The surface this nanobody covers is mostly helical, with nonpolar side chains alongside charged ones and a glycine-containing loop nearby. It belongs to the KEOPS complex Pcc1-like subunit from Archaeoglobales.

Target sequence: MDQFTGTFEFRLNSPEIVYKSLKPEEGEGIRSKAKIYLKGDALLLKLEAEDLTSFRASLNTWLRLIKICEEVLGYEY

Starting nanobody: QVQLVESGGGLVQPGGSLRLSCAASGIIDRIVPGGWYRQAPGKQRELVARSVSASLIKYADSVKGRFTISRDNDKSTVYLQMNSLKPEDTAVYYCNIDALLRGDYPLDESWGQGTQVTVSS

Predicted structure:
């Protein structure tokens, strides 16, 4: 049973490219699950985790992945 | 416990080709963004190629059209194919792999020992 869930919306300059690039990295870990969706001009990230530690780790991982995509595209935040 | 091992360097004549490999070992679910950097003596380390996916890749201007980055998820390996090599490509080449996996083994700013590429006649 997952105790921690979150849905995050990222309104990016090139969300389709980020989505296509990161979709193969979507998946389930031992204690967490992540799904990404393309919604208009936004990337949605849905996270589920069994505990807060796994939730934080999964969220930080996905934030880093999105940051790397933006850096390669030439955007800075 | 993820370790990066670069290989495939060597001495080659101008115009030649080399294929570098960067193998990640340890408990890894999958390889995520990876990149190749190089450092010539007395110079700063510079980006050569960085890949997030097959559709999102950045190359240094000096290597575009000559170098190709790729990866093999089944082998947890990132490659750099270097064609039409020039003397100015001489450097130690380093890989980095951001292996964000089940088991949470990130490679935050970790660098291997590097592999020497020397282009000289």
């Amino acid at each position: 049973m997952d105790q921690f869930t979150g849905t995050f919306e990222f309104r990016l300059n090139s969300p389709e490219i980020v989505y296509k690039s990161l979709k193969p990295e979507e998946g389930e870990g031992i204690r967490s699950k992540a799904k990404i969706y393309l919604k208009g001009d936004a990337l949605l990230l849905k996270l589920e985790a069994e505990d807060l530690t796994s939730f934080r780790a999964s969220l930080n991982t996905w934030l880093r992945l999105i940051k790397i995509c933006e850096e390669v595209l030439g955007y800075e935040y | 416990q993820v370790q990066l091992v670069e290989s495939g360097g060597g001495l080659v004549q101008p115009g030649g080709s080399l294929r570098l490999s960067c193998a990640a070992s340890g408990i890894i679910d999958r390889i995520v963004p990876g990149g190749w950097y190089r450092q010539a003596p007395g110079k700063q380390r510079e980006l050569v190629a960085r890949s997030v996916s097959a559709s999102l890749i950045k190359y240094a201007d000096s290597v575009k059209g000559r170098f190709t980055i790729s990866r093999d998820n089944d082998k947890s390996t990132v490659y750099l194919q270097m064609n039409s090599l020039k003397p100015e490509d001489t450097a130690v080449y380093y890989c980095n792999i951001d292996a964000l996996l089940r088991g949470d083994y990130p490679l935050d700013e970790s660098w291997g020992q590097g592999t020497q590429v020397t282009v000289s006649s």

Nothing here is measured at the bench: the structures and the effects on binding are all computed. Residues are numbered sequentially along each chain, not by an antibody scheme. Each trial makes substitutions in the best binder so far, called the reference, and is compared with it.

Trial 1. Would the Arg50→Leu variant be a stronger or a weaker candidate for binding the target?

Prediction: Weaker, it seems. In the binder's CDR2, Arg50 forms a salt bridge with target Glu71 and rests against target Val72. With leucine, the complex cannot be modelled reliably. A long, positive side chain may suit this partly acidic spot better than a short, nonpolar one. The starting design remains the reference.

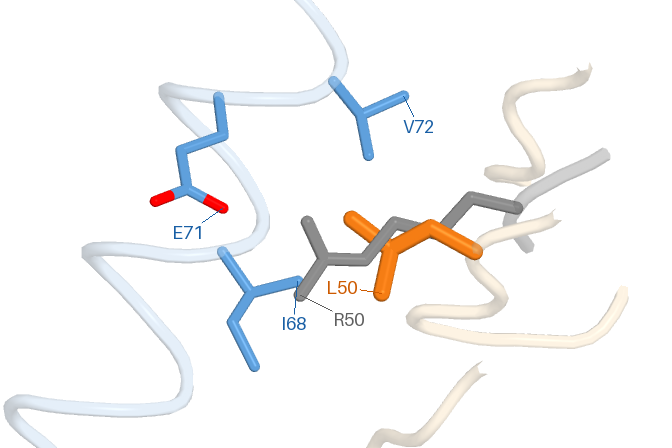
Arg50→Leu beside target Ile68, Glu71 and Val72, with the old side chain gray, the new one orange and the target's residues blue. Here and below, any dashes link polar atoms that lie close in one sampled model; some don't hold up in repeat predictions, and the text doesn't count them.

Trial 2. Could Val52→Leu + Asp104→Tyr give the binder a tighter hold on the target?

Prediction: No, a looser hold. Val52 in CDR2 sits against target Ile68, Cys69 and Val72, while Asp104 in CDR3 only grazes target Ala57. Both replacements add bulk, which may be hard to accommodate, but no dependable binding arrangement emerges and neither can be blamed alone. The pair is dropped.

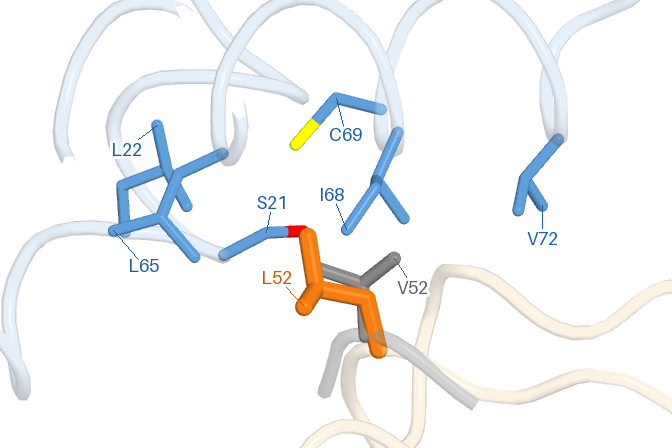
Val52→Leu among target Ser21, Leu22, Leu65, Ile68, Cys69 and Val72.

Trial 3. Lys58→Arg + Pro106→Glu: good idea or bad idea for binding?

Prediction: Good idea, computed affinity rises. In CDR2, Arg58 packs against target Val72, which lysine only brushed. In CDR3, Glu106 just reaches target Thr61, where proline had no lasting contact.

Elsewhere, binder Tyr105 gains packing with target Gly27 and a hydrogen bond from its own backbone to target Thr61, and binder Arg50 comes near the like-charged target Arg64. Binder Val52, Leu100 and Arg102 lose their packing with target Ile68, Thr61 and Ile30, respectively. Removing a rigid proline may let CDR3 resettle, but either substitution could account for the gain. Both enter the reference.

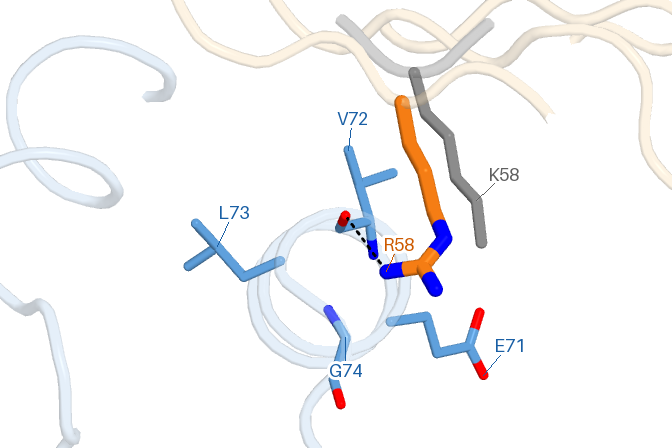
Lys58→Arg near target Glu71, Val72, Leu73 and Gly74.

Trial 4. A quick check on Arg30→Lys + Gly103→Thr: gain, loss, or wash?

Prediction: A wash. Lys30 in CDR1 keeps arginine's packing and salt bridge with target Glu25 and adds a hydrogen bond to the backbone of target Pro24. In CDR3, Gly103 skims target Gly29 and Ile30, and threonine skims only the latter.

Binder Arg50 moves away from target Arg64, but binder Glu109 loses its salt bridge to that residue, and binder Tyr105 stops packing against target Gly27. These shifts may cancel out. The reference is unchanged.

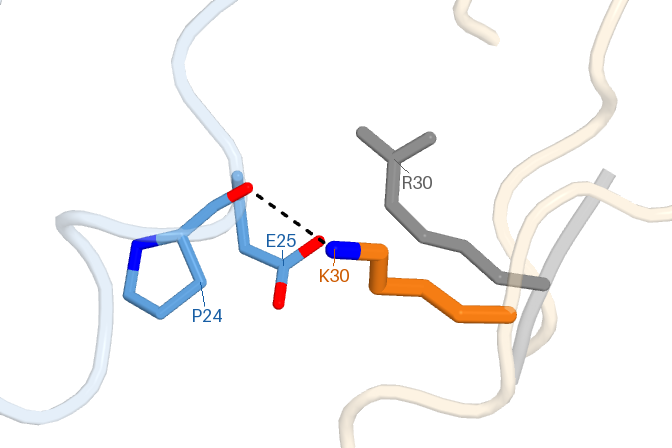
Arg30→Lys beside target Pro24 and Glu25.

Trial 5. Weaker or stronger: the binder with Val32→Arg + Leu56→Tyr?

Prediction: Much weaker. Val32 in CDR1 lies against target Glu25 and Leu65. Leu56 in CDR2 fills a largely nonpolar patch formed by target Ile17, Ser21, Cys69, Val72 and Leu73. The variant has no trustworthy placement on the target. A long, charged side chain or a broad ring could plausibly disrupt this packing, though the trial cannot separate them. Neither is kept.

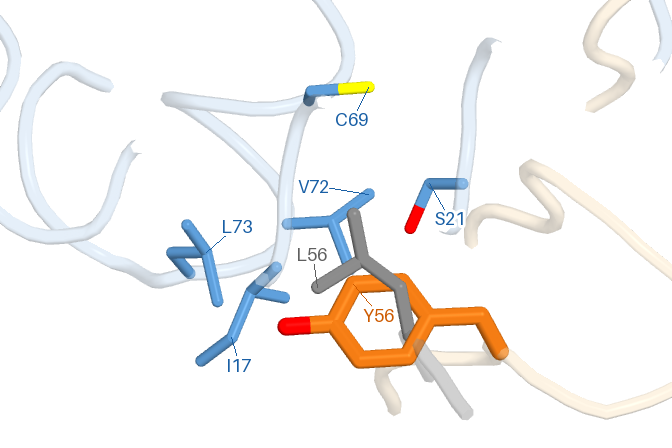
Leu56→Tyr among target Ile17, Ser21, Cys69, Val72 and Leu73.

Trial 6. Would Arg58→Met make a stronger or a weaker candidate for binding?

Prediction: Weaker, it seems. Binder Arg58 leans on target Val72. Methionine might be expected to do the same, yet its complex is too uncertain to read. This suggests that arginine supplies more than nonpolar contact, perhaps through its charge or hydrogen bonding. Arg58 stays.

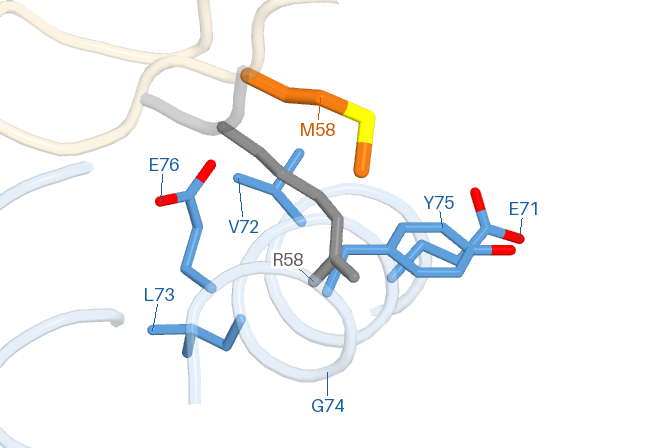
Arg58→Met beside the target stretch from Glu71 to Glu76.

Trial 7. Could Arg50→Lys tighten the binder's hold?

Prediction: No, the modelled hold stays similar. Binder Lys50 still rests on target Val72, but lacks arginine's packing with target Ile68 and its salt bridge to target Glu71. It also avoids the close approach to target Arg64, which may compensate. The salt bridge therefore looks dispensable, and the contrast with leucine points to a broader preference for a positive or polar side chain. The reference keeps arginine.

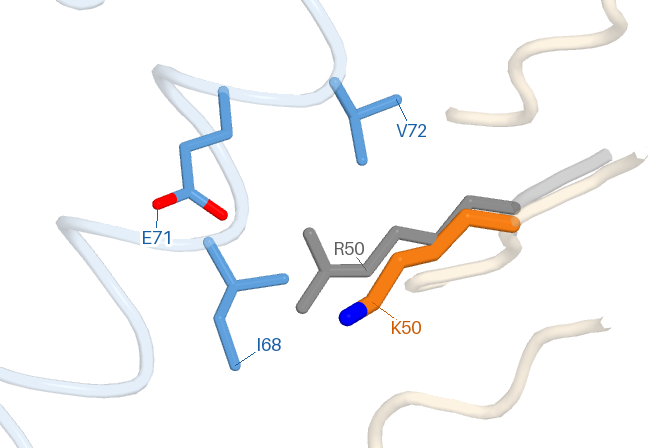
Arg50→Lys near target Ile68, Glu71 and Val72.

Trial 8. Is Leu56→Phe a good idea or a bad idea for binding?

Prediction: Bad idea; expected binding drops sharply. Binder Leu56 nestles among target Ile17, Ser21, Cys69, Val72 and Leu73, and phenylalanine yields no convincing complex. Since both are hydrophobic, shape is the likely problem: a flat, rigid ring may not fit where branched leucine does. Tyrosine may face the same difficulty in trial 5. Leucine stays.

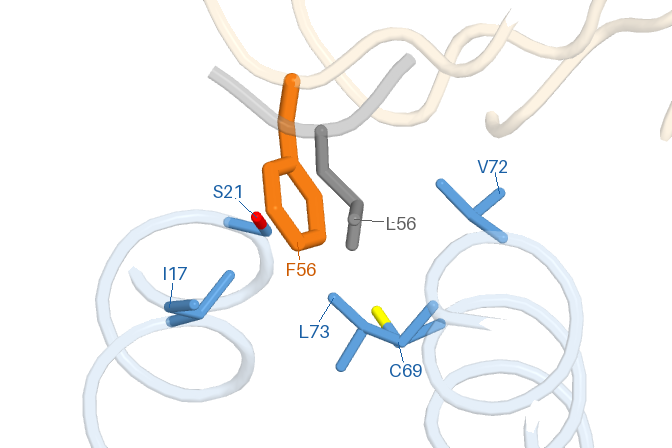
Leu56→Phe among target Ile17, Ser21, Cys69, Val72 and Leu73.

Trial 9. Gain, loss, or wash for Val32→Lys + Pro33→Trp?

Prediction: A large loss. In CDR1, Val32 contacts target Glu25 and Leu65, and Pro33 contacts target Leu65 and Ile68. The replacements cannot be placed with confidence. Crowding against the helix or burying a charge could be responsible, but their separate effects are unknown. Both are discarded.

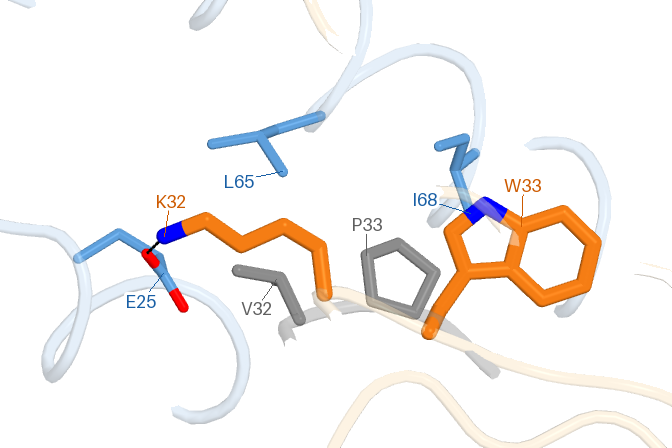
Val32→Lys + Pro33→Trp beside target Glu25, Leu65 and Ile68.

Trial 10. Is the binder weaker or stronger with Glu106→Gln?

Prediction: Neither. Binder Glu106 lightly touches target Thr61, and glutamine makes similarly faint contact with target Ala57 and Thr61. Binder Arg30 also loses its packing against target Glu25. The negative charge at this CDR3 position appears to matter little. The reference retains glutamate.

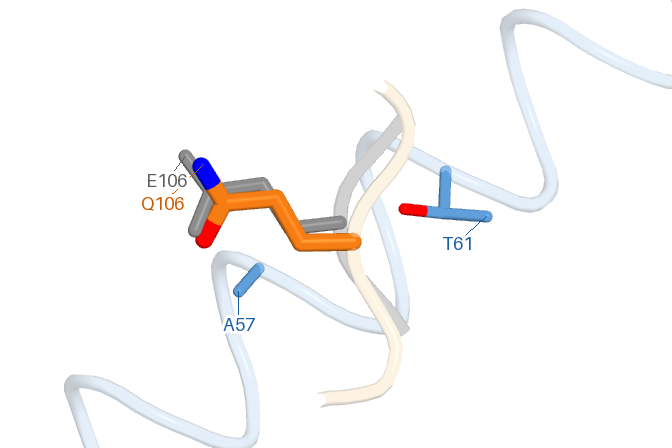
Glu106→Gln near target Ala57 and Thr61.

Trial 11. Would the Tyr105→Phe variant be a stronger or a weaker candidate?

Prediction: Stronger, it seems. In CDR3, Tyr105 hydrogen-bonds to the backbone of target Glu25 and Gly27 and lies against target Gly27, Glu28, Gly29 and Trp62. Phenylalanine gives up those loop contacts and packs with target Ser58, Thr61 and Trp62, keeping the bond from its own backbone to Thr61. Without the hydroxyl, the ring may be free to settle more comfortably against the helix. Phe105 joins the reference.

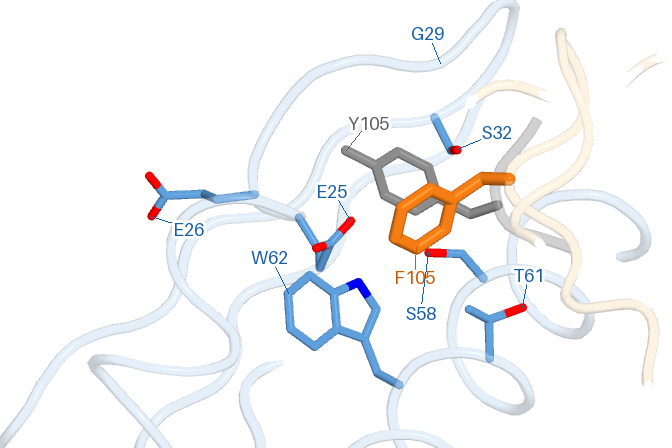
Tyr105→Phe among target Glu25, Glu26, Gly29, Ser32, Ser58, Thr61 and Trp62.

Trial 12. Could Arg30→Lys on its own give a tighter hold?

Prediction: No, a looser one. Binder Lys30 preserves the salt bridge with target Glu25 but loses arginine's packing against it. In trial 4, with an earlier reference and a second substitution, lysine keeps that packing and bonds to target Pro24, which may explain the different outcome. Charge alone seems insufficient, and Arg30 stays.

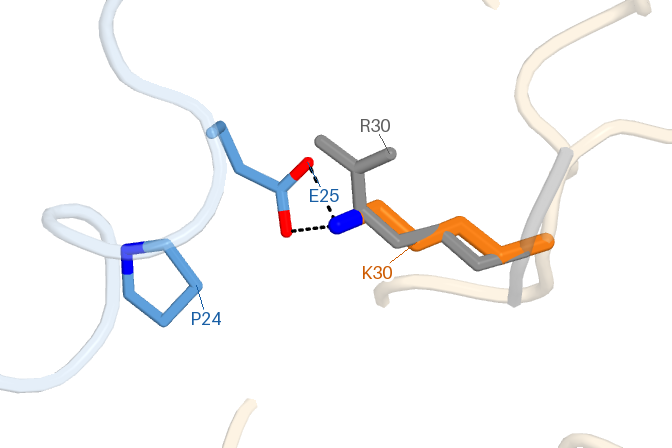
Arg30→Lys next to target Pro24 and Glu25.

Trial 13. Asp98→Val + Glu106→Pro: good or bad for binding?

Prediction: Bad; computed binding drops. In CDR3, Val98 trades aspartate's salt bridge with target Arg64 for packing against target Ile68, and Pro106 loses the faint touch on target Thr61. Binder Asp104 gains contacts with target Gly29 and Ile30, but binder Phe105 comes away from target Ser58 and Trp62. The missing charge pair, a stiffer loop, or both may be the cost. The reference stands.

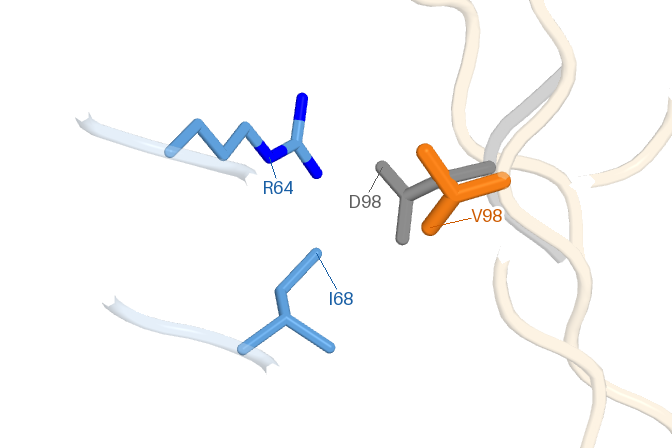
Asp98→Val beside target Arg64 and Ile68.

Trial 14. A quick check on Leu101→Arg: gain, loss, or wash?

Prediction: Loss. Neither side chain at this CDR3 position makes a persistent contact with the target, so the contacts do not explain the result. Leucine is retained.

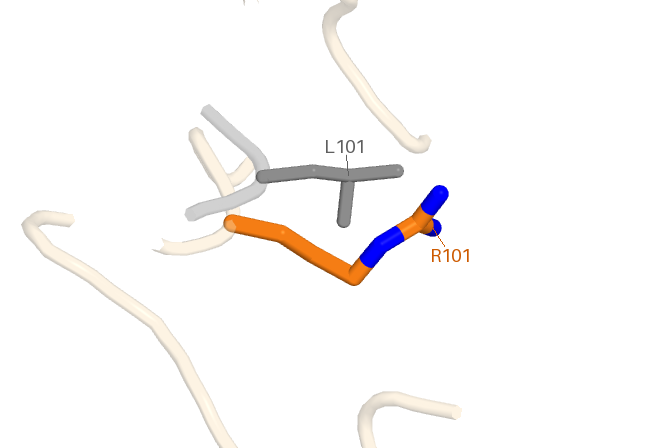
Leu101→Arg, with no target residue close enough to be drawn.

Trial 15. Weaker or stronger: the binder with Pro33→Val?

Prediction: Much stronger. In CDR1, proline touches target Leu65 and Ile68, whereas valine packs only against Ile68. The new contacts appear in CDR3: Gly103 forms a backbone-to-backbone hydrogen bond with target Ile30, and Asp104 rests on target Gly29 and bonds to the backbone of target Ile30.

Meanwhile, binder Arg58 loses a hydrogen bond to the backbone of target Glu71, and binder Phe105 loses packing with target Thr61. One inference is that releasing proline's backbone constraint, while keeping a small nonpolar side chain, helps CDR3 reach the target's loop. Val33 is carried forward.

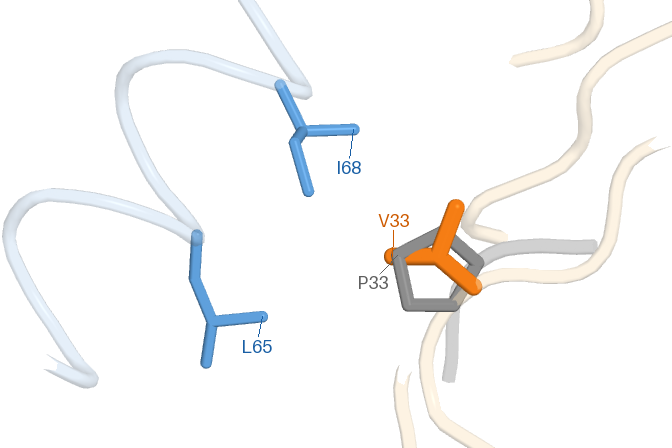
Pro33→Val beside target Leu65 and Ile68.

Trial 16. Would Asp104→Glu make a stronger or a weaker candidate for binding?

Prediction: Weaker, it seems. Binder Asp104 now lies against target Gly29, Ile30 and Arg31, hydrogen-bonding to the target backbone from Ile30 to Ser32 and to the Ser32 side chain. Glutamate holds no stable contact.

Binder Gly103 also loses its bond to target Ile30, and binder Arg30 its packing with target Glu25. Binder Phe105 regains packing with target Thr61 and binder Arg50 moves clear of target Arg64, apparently without making up the difference. With the charge unchanged, the extra carbon probably spoils the hydrogen-bond geometry. Aspartate stays.

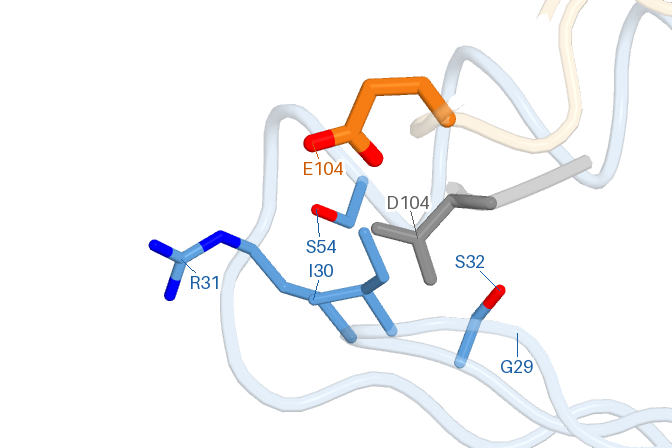
Asp104→Glu near target Gly29, Ile30, Arg31, Ser32 and Ser54.

The best design overall comes from trial 15. It carries Pro33→Val + Lys58→Arg + Tyr105→Phe + Pro106→Glu and is predicted to bind far better than the starting nanobody, with a confidently modelled interface.

Final sequence: QVQLVESGGGLVQPGGSLRLSCAASGIIDRIVVGGWYRQAPGKQRELVARSVSASLIRYADSVKGRFTISRDNDKSTVYLQMNSLKPEDTAVYYCNIDALLRGDFELDESWGQGTQVTVSS

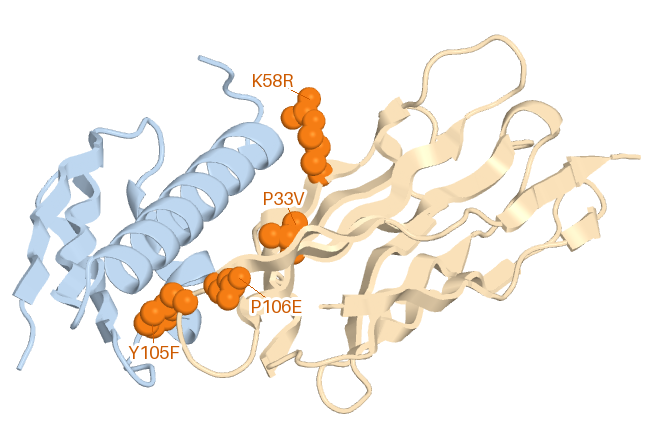
The whole final complex, with the target pale blue, the binder pale orange and the side chains that differ from the start as orange spheres.

Against this target's helices, the predictions favor compact aliphatic side chains: binder Leu56 in the patch around target Ile17, Cys69 and Leu73, and binder Val32, Val33 and Val52 on target Leu65, Ile68 and Cys69, respectively. In CDR3, they favor phenylalanine over tyrosine at 105, beside target Trp62, and a short aspartate at 104 to hydrogen-bond along target Ile30 to Ser32. Binder Leu107 adds packing with target Thr61, Arg64 and Leu65, and binder Ser53 bonds to target Ser21, though neither is varied.

Around this packing, the favored design pairs opposite charges: binder Arg30 with target Glu25, binder Asp98 and Glu109 with target Arg64, and binder Arg50 with target Glu71. Lysine serves about as well at binder position 50, as does glutamine at 106.

In the binder, the predictions argue most clearly against an aromatic ring at 56, and also against leucine at 50, methionine at 58, arginine at 101, glutamate at 104 and a lone change to lysine at 30. Long positive side chains at 32, tryptophan at 33 and valine at 98 deserve caution too, although they fare poorly in pairs and are never tested alone.